# Tuning a nanobody against a phage coil-containing protein

The nanobody covered a surface of strands and loops where aromatic and aliphatic side chains lay among charged ones, many of them acidic. This surface belonged to a coil-containing protein, or possibly one domain of it, from an unclassified Caudoviricetes phage. All structures and binding outcomes here came from computation, not measurement.

Target: MKIIEGRIVKPVPLEELKGGDVFLFENDYYMKTIGFVKDVGHLGVVNLETGDRFEMLRSEQVVPVEAELHIK

Starting nanobody: QVQLVESGGGSVQAGGSLRLSCAASGNTDSIEVVGWFRQAPGKEREGVAALYTDSGRTYYADSVKGRFTVSLDNAKNTVYLQMNSLKPEDTALYYCAAAPLPILGFIRRPETADYWGQGTQVTVSA

Predicted starting complex, target first:
Amino acid sequence: MKIIEGRIVKPVPLEELKGGDVFLFENDYYMKTIGFVKDVGHLGVVNLETGDRFEMLRSEQVVPVEAELHIK
Amino acid sequence: QVQLVESGGGSVQAGGSLRLSCAASGNTDSIEVVGWFRQAPGKEREGVAALYTDSGRTYYADSVKGRFTVSLDNAKNTVYLQMNSLKPEDTALYYCAAAPLPILGFIRRPETADYWGQGTQVTVSA
Repeated sequence: MKIIEGRIVKPVPLEELKGGDVFLFENDYYMKTIGFVKDVGHLGVVNLETGDRFEMLRSEQVVPVEAELHIK
Repeated sequence: QVQLVESGGGSVQAGGSLRLSCAASGNTDSIEVVGWFRQAPGKEREGVAALYTDSGRTYYADSVKGRFTVSLDNAKNTVYLQMNSLKPEDTALYYCAAAPLPILGFIRRPETADYWGQGTQVTVSA
């Protein structure tokens, strides 16, 4: 998967993103996931480089990124 | 409920090695992240290393990268911290901690840990 970074925008709470949206957090690119989370105050995310799944606070400030997936 | 019990602490000369163990019991299937924290006298608790149980991924504080290795033995429900090239500044009470969520940045967020051990002392002499 190749991420093409778009224009930088102001941080927003993670809960404002939609599932599948890509964002920058602490120098890594993540995608917001949809589905069950164990704690209602958290939202699921996946690190796009490693595939690692995490949970983050819904209020966490993240930088939305426009990204494209290129399939060879 | 999960119980965590640390062992393996002790005294060692600088340059030496120790291996800490964190034995988990109870509802251990619920654990999604386990980590090691430490606290030296007069200092705040700091994260050392974490292991995410689903992926096997590990993360380390900058101060211990290349010297410490965290690992998991699923058969024994035990997490290890291999500490090599020990320095006097590694002297601290070492705690095992765990959470039922795969918290991003766990070693920087001790308040997200649900379970804590009582700690094991590591003393490194010059």

Residues are numbered sequentially along each chain, not by an antibody scheme. Each round modified the template, meaning the best design so far, and was judged against it.

## Round 1: L101V+P102K

Both substitutions fell in the binder's CDR3. Leu101 had rested on the target's Lys38 and Asp39, and Pro102 on its Phe54 and Glu55, with a backbone hydrogen bond to the latter. The predicted consequence for complex formation was a large gain, and this variant became the template.

Val101 met the target's Lys38, His42 and Glu55. Lys102 kept the backbone bond, formed a salt bridge with the target's Asp52 and hydrogen-bonded to its Arg53 backbone. These links probably outweighed the binder's Asp54 now sitting near the like-charged Asp52, although the two substitutions' shares were not separable here.

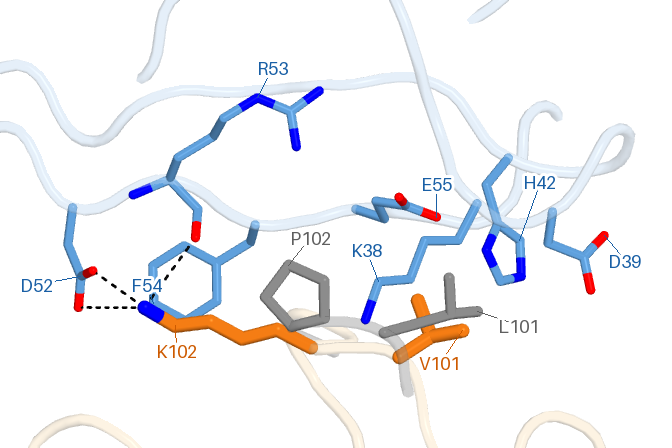
L101V+P102K, with old side chains in gray, new ones in orange and target residues, including His42, Asp52 and Glu55, in blue. Each close-up shows one of several predicted models, with close polar atoms joined by dashes; the description keeps to bonds found in a majority of the models.

## Round 2: T112M

The binder's Thr112, in CDR3, had leaned on the target's Leu57. For the T112M variant, the interface was predicted to bind worse.

Methionine reached the target's His42 as well as Leu57, but the binder's Val101 lost His42 and its Glu111 lost Leu57. The longer side chain may simply have displaced its neighbors.

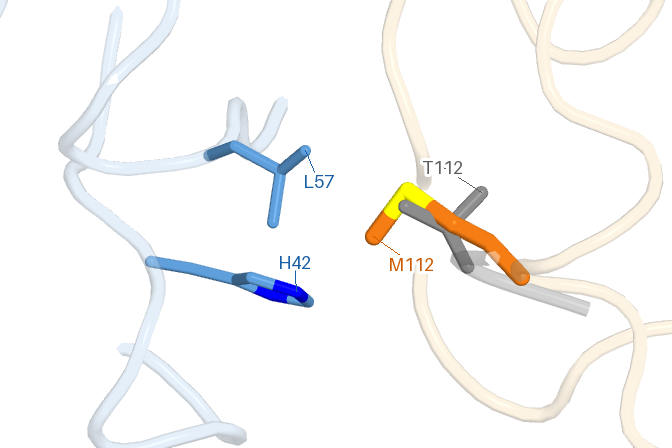
T112M beside the target's His42 and Leu57.

## Round 3: P100R+K102P

In CDR3, Pro100 had made a backbone hydrogen bond with the target's Lys38, while Lys102 engaged its Asp52 through Glu55. With P100R+K102P, the modelled interaction was undermined.

Arg100 merely preserved the backbone bond. Pro102 gave up the links to the target's Asp52 and Arg53, a plausible cause, though Arg100 may also have mattered.

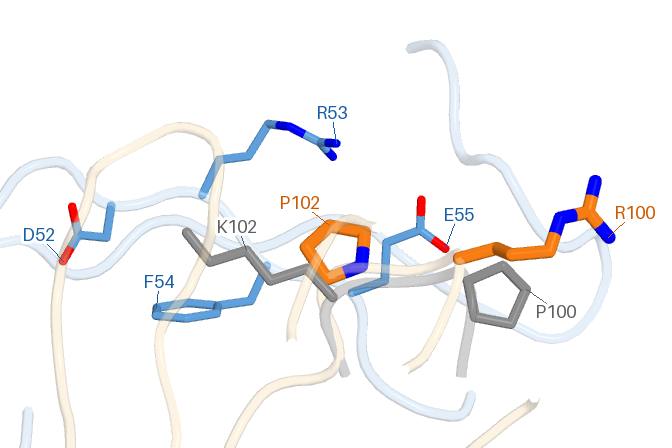
P100R+K102P, shown with the target's Asp52, Arg53, Phe54 and Glu55.

## Round 4: L104E

The CDR3 residue Leu104 had nestled among the target's Phe25, Tyr30, Phe54 and Met56, its backbone bonded to Glu55. The L104E variant was predicted to associate far less readily than the template.

Glutamate kept those neighbors and added a hydrogen bond to the target's Tyr30. That probably could not repay the cost of stripping water from a charge in such an oily pocket.

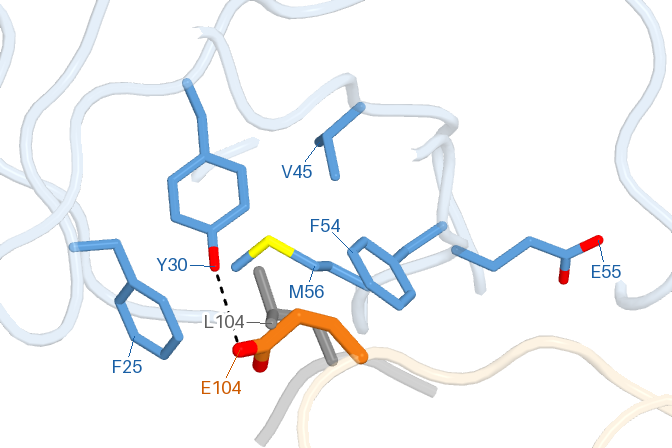
L104E among the target's Phe25, Tyr30, Phe54 and Met56.

## Round 5: L104I+G105Y

Beside Leu104 in its pocket, the binder's Gly105 had only grazed the target's Phe25 and Glu26. The computed effect of L104I+G105Y on complex formation was a large loss.

Ile104 touched the same pocket residues and Tyr105 lay against the target's Glu26, but the binder's contacts with His42 and Leu57 thinned. Isoleucine's branching or tyrosine's bulk may have shifted the loop.

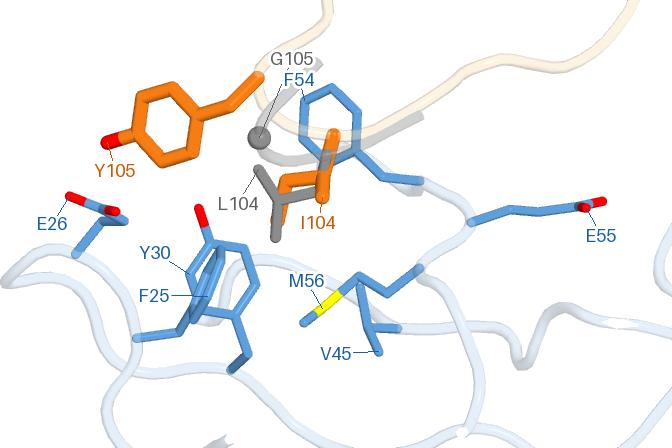
L104I+G105Y near the target's Phe25, Glu26, Tyr30 and Phe54.

## Round 6: V101W+R109K

Val101 had sat against the target's Lys38, His42 and Glu55. Arg109, also in CDR3, had touched its Leu57 and paired with its Glu60. The V101W+R109K interface was expected to bind much worse.

Trp101 found no additional partners, and Lys109 kept the salt bridge but left Leu57. Crowding by tryptophan was one possibility, though the contacts did little to explain so large a drop.

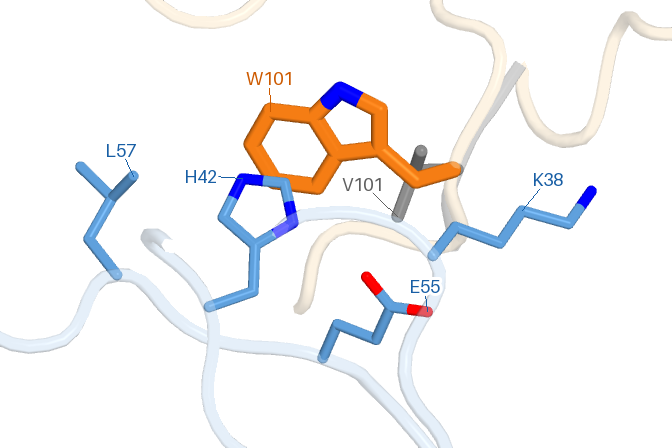
V101W with the target's Lys38, His42, Glu55 and Leu57.

## Round 7: K102P

K102P alone restored the starting proline where the binder's lysine had bonded to the target's Asp52 and Arg53. It undermined the predicted interaction.

Proline retained contact with the target's Phe54 and Glu55 but lost both of those bonds. This isolated the lysine's contribution, which likely came from placing a positive charge beside an acidic residue.

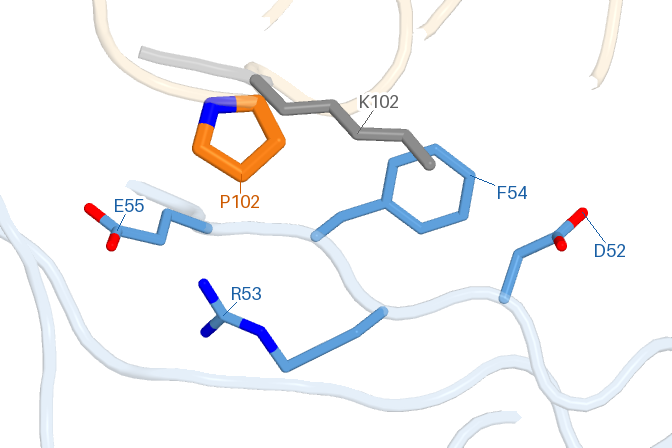
K102P facing the target's Asp52, Arg53, Phe54 and Glu55.

## Round 8: R108K

The binder's Arg108, in CDR3, had formed a salt bridge with the target's Glu26. The R108K variant was predicted to associate about as readily as the template, which stayed in place.

Lysine kept the bridge, suggesting that either positive side chain could serve there.

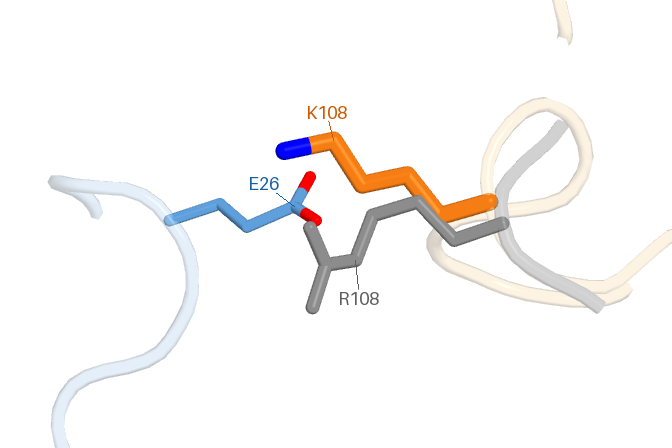
R108K next to the target's Glu26.

## Round 9: S55H+Y59R+P100T

In CDR2, Ser55 had lacked a steady partner and Tyr59 had brushed the target's Phe54. In CDR3, Pro100 had bonded to its Lys38 through the backbone. The predicted result for complex formation was a gain, and all three substitutions entered the template.

Arg59 made a salt bridge with the target's Asp28 and a hydrogen bond with its Tyr30. His55 only skimmed the target's Asp52, and Thr100 kept the backbone bond. Arginine offered the most visible explanation, but was never tested alone.

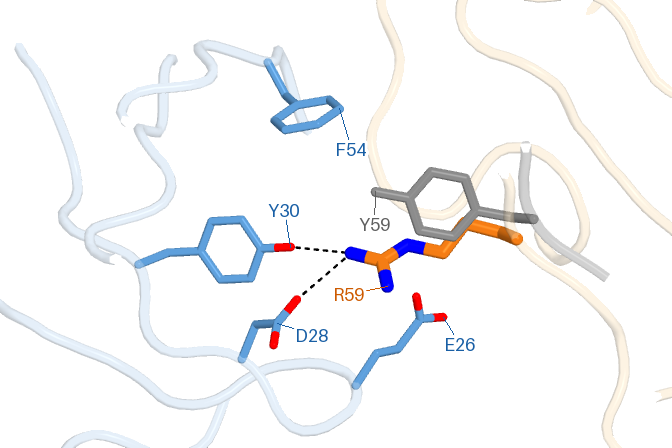
Y59R with the target's Glu26, Asp28, Tyr30 and Phe54.

## Round 10: V101E+R109M

The binder's Val101 had contacted the target's Lys38, His42 and Glu55, and Arg109 its Leu57 and Glu60. For V101E+R109M, the modelled interface bound far worse.

Glu101 sat close to the target's Asp39 and Glu55, Met109 could not pair with Glu60, and the binder's Arg59 lost both its bonds. Adding a negative charge while removing a positive one probably suited this acidic surface poorly.

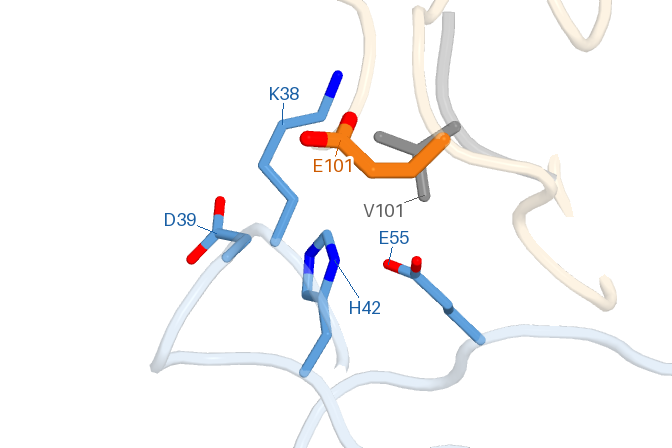
V101E amid the target's Lys38, Asp39, His42 and Glu55.

## Round 11: K102R+R108W

The binder's Lys102 and Arg108 had formed salt bridges with the target's Asp52 and Glu26, respectively. K102R+R108W severely weakened the computed interaction.

Arg102, though still positive, no longer paired with Asp52, and Trp108 offered Glu26 a hydrogen bond and packing but no charge. Losing both bridges was the likely cost.

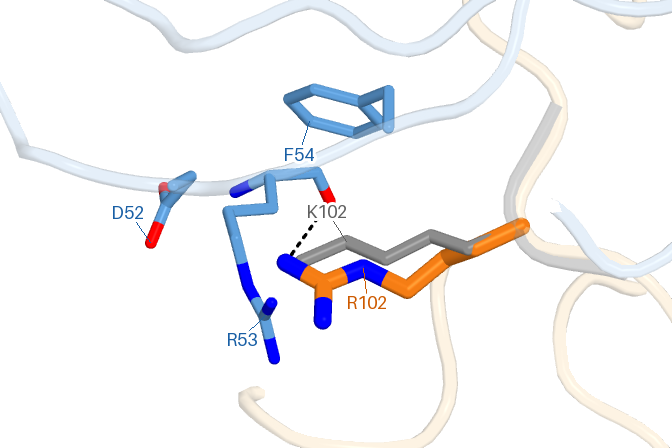
K102R beside the target's Asp52, Arg53 and Phe54.

## Round 12: T100P+V101L+K102P

These substitutions restored the starting CDR3 sequence in a stretch that had engaged the target's Lys38, His42 and Asp52 through Glu55. The variant was expected to associate much less readily than the template.

Pro100 had no steady partner, Leu101 traded the target's His42 and Glu55 for Asp39, and Pro102 lacked the salt bridge. The drop exceeded that of K102P alone, hinting that Thr100 or Val101 also helped, although the templates differed.

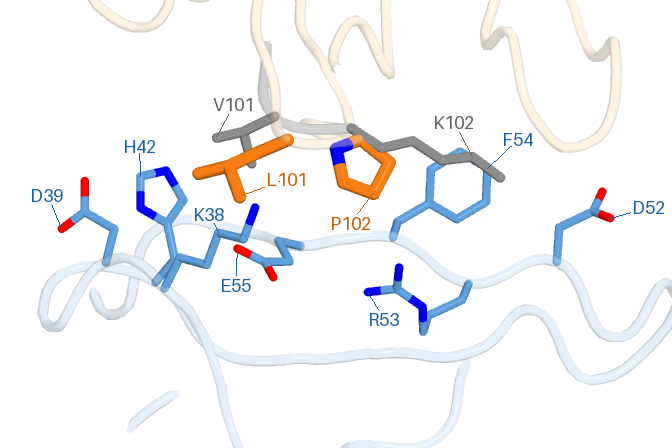
V101L+K102P with the target's Lys38, Asp39, His42, Asp52 and Glu55.

## Round 13: H55G+K102P+T112Y

The binder's His55 had lightly touched the target's Asp52, Lys102 had paired with that aspartate, and Thr112 had rested on Leu57. For complex formation, the predicted consequence was a large loss.

Gly55 made no steady contact, and Tyr112 stayed on Leu57. Pro102 lost the target's Asp52, Arg53 and Phe54. Given round 7, proline probably contributed, while the other two substitutions could not be judged separately.

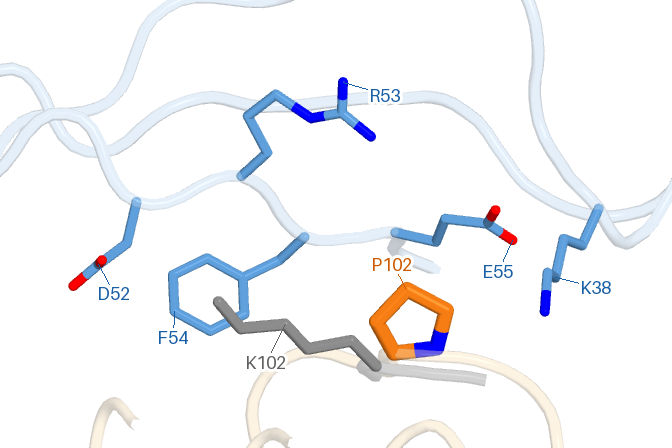
K102P with the target's Lys38, Asp52, Arg53, Phe54 and Glu55.

## Round 14: L104Y

The binder's Leu104 had occupied the pocket lined by the target's Phe25, Tyr30, Phe54 and Met56. With L104Y, the interface was predicted to bind far worse.

Tyrosine hydrogen-bonded to the target's Glu26 but lost Tyr30, and the binder's Arg59 lost Asp28 and Tyr30. The ring apparently fitted poorly, suggesting that the pocket selected for shape as well as hydrophobicity.

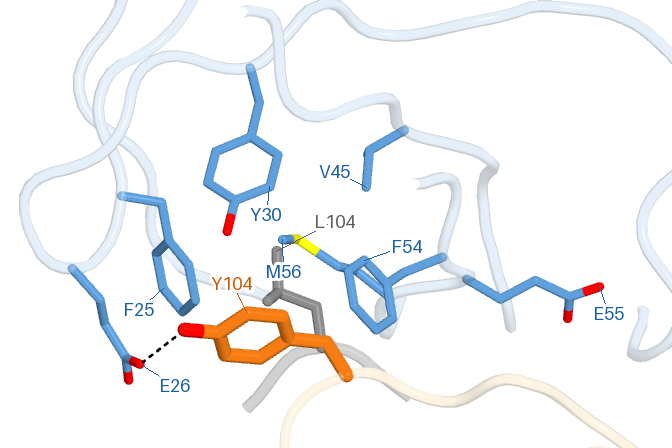
L104Y among the target's Phe25, Glu26, Tyr30, Phe54 and Met56.

## Round 15: E32W+T100W+L104W

Glu32, in CDR1, had paired with the target's Lys38, the binder's Thr100 backbone had bonded to that lysine, and Leu104 had filled the pocket. The three tryptophans greatly undermined the predicted interaction.

No reliable bound arrangement emerged, so new contacts could not be assigned. Excess bulk was a reasonable guess.

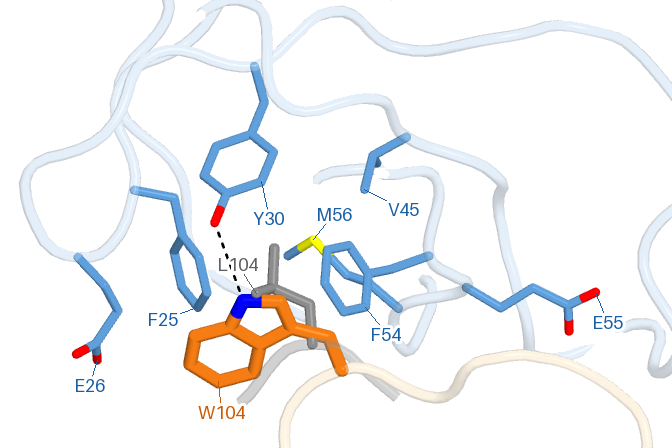
L104W with the target's Phe25, Tyr30, Phe54 and Met56.

## Round 16: E32D+D54E+R109M

The binder's Glu32 had paired with the target's Lys38, its CDR2 Asp54 had lain near the target's Asp52, and its Arg109 had engaged Leu57 and Glu60. This variant was computed to associate far less readily than the template.

Asp32 kept its salt bridge, and Glu54 remained near a like charge. Met109 held Leu57 but lost Glu60, as in round 10, making that missing bridge a suspect, though never an isolated one.

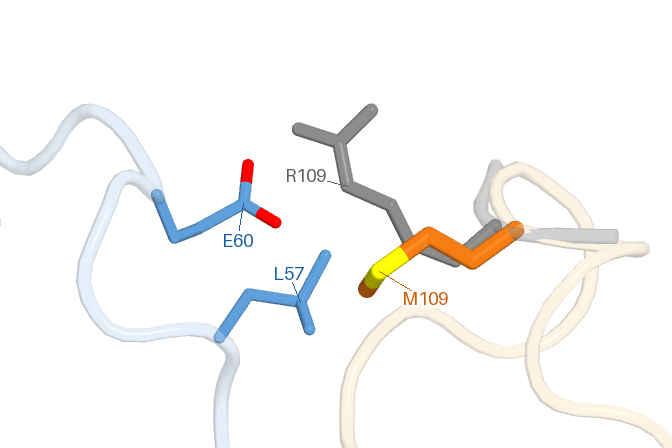
R109M beside the target's Leu57 and Glu60.

## Round 17: T112Y

The binder's Thr112 had touched only the target's Leu57. The predicted effect of T112Y on complex formation was a gain, and the variant became the template.

Tyrosine kept Leu57 and hydrogen-bonded to the target's Glu60, while the binder's Ile103 moved from Glu55 to Met56. A ring with a polar tip seemed to suit this mixed patch as methionine had not. In round 13, where tyrosine lacked that bond, the accompanying substitutions had probably masked its benefit.

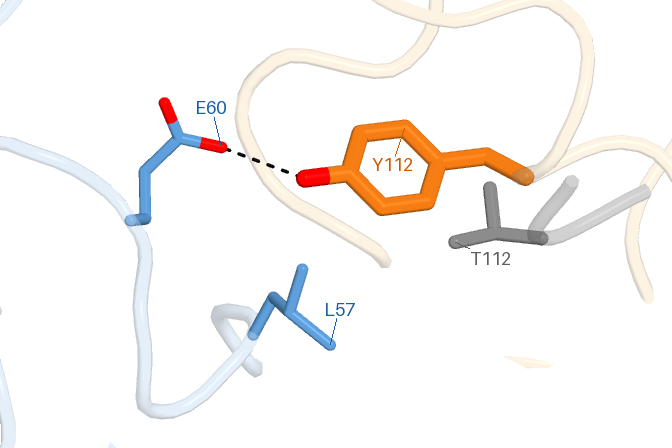
T112Y against the target's Leu57 and Glu60.

## Round 18: Y52D+G105L+R109Y

Tyr52, in CDR2, had lain on the target's Phe54. The binder's Gly105 had skimmed Phe25 and Glu26, and its Arg109 had paired with Glu60. The variant's interface was predicted to bind much worse.

The binder's Asp52 hardly reached Phe54. Leu105 met the target's Phe25 and Glu60, and Tyr109 touched Leu57 and replaced the salt bridge with a hydrogen bond. The binder's Arg59 also lost the target's Asp28. The added packing apparently could not offset the lost aromatic contact and charge pairs.

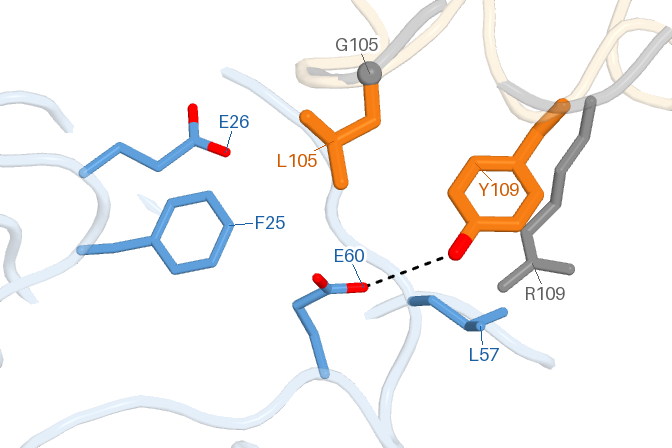
G105L+R109Y near the target's Phe25, Glu26, Leu57 and Glu60, with the old binder superimposed on the new pose.

## Round 19: I103T+Y112R

In CDR3, Ile103 had contacted the target's His42 and Met56, and Tyr112 its Leu57 and Glu60. With I103T+Y112R, the modelled interaction was weakened.

Thr103 kept only His42, while Arg112 left both partners for a salt bridge with the target's Asp39. The new charge pair seemingly did not make up for the packing lost at the two positions.

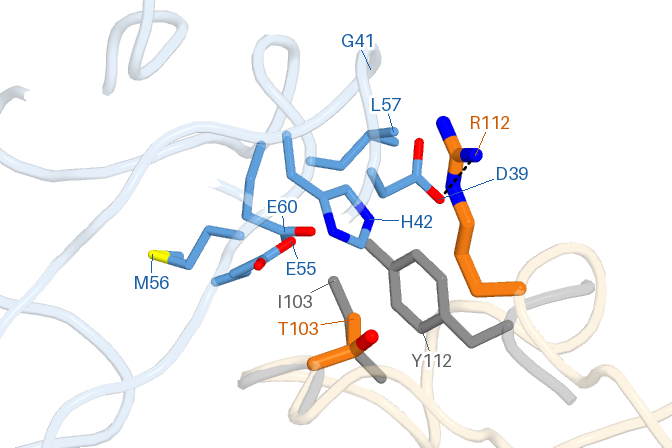
I103T+Y112R with the target's Asp39, His42, Met56, Leu57 and Glu60.

## What this target wants from a binder

The best design came from round 17 and carried S55H+Y59R+P100T+L101V+P102K+T112Y. It had a confidently modelled interface and was predicted to bind far better than the starting nanobody.

Final nanobody: QVQLVESGGGSVQAGGSLRLSCAASGNTDSIEVVGWFRQAPGKEREGVAALYTDHGRTRYADSVKGRFTVSLDNAKNTVYLQMNSLKPEDTALYYCAAATVKILGFIRRPEYADYWGQGTQVTVSA

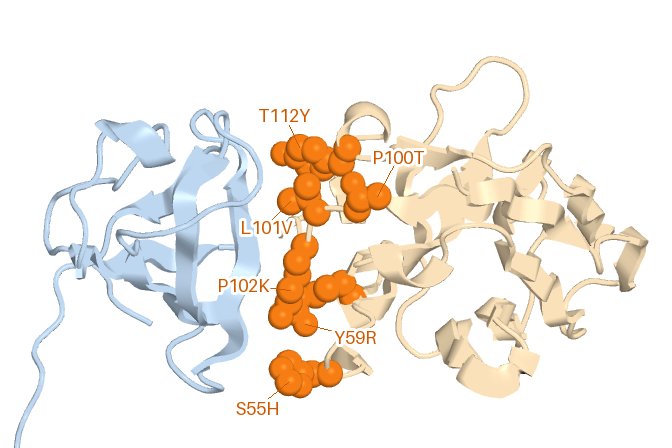
The final complex, with the target in pale blue, the binder in pale orange and side chains differing from the start as orange spheres.

The predictions favored a hydrophobic CDR3 center: Leu104 in the target's Phe25, Tyr30, Phe54 and Met56 pocket, Val101 and Ile103 by its His42, and backbone bonds from binder positions 102 and 104 to its Glu55. Around this, they favored positive side chains facing the target's acids: Lys102 and Arg57 at Asp52, Arg59 at Asp28, arginine or lysine at binder position 108 by Glu26, and Arg109 at Glu60. The binder's Tyr112 spanned the target's Leu57 and Glu60, and its Tyr52 covered the target's Phe54.

The predictions argued against charge or an aromatic ring at binder position 104, proline at 102 and methionine at 112. Less certainly, because the substitutions came in combination, they disfavored bulk at 101 or 105, an acid at 101 and removing the positive charge at 108 or 109.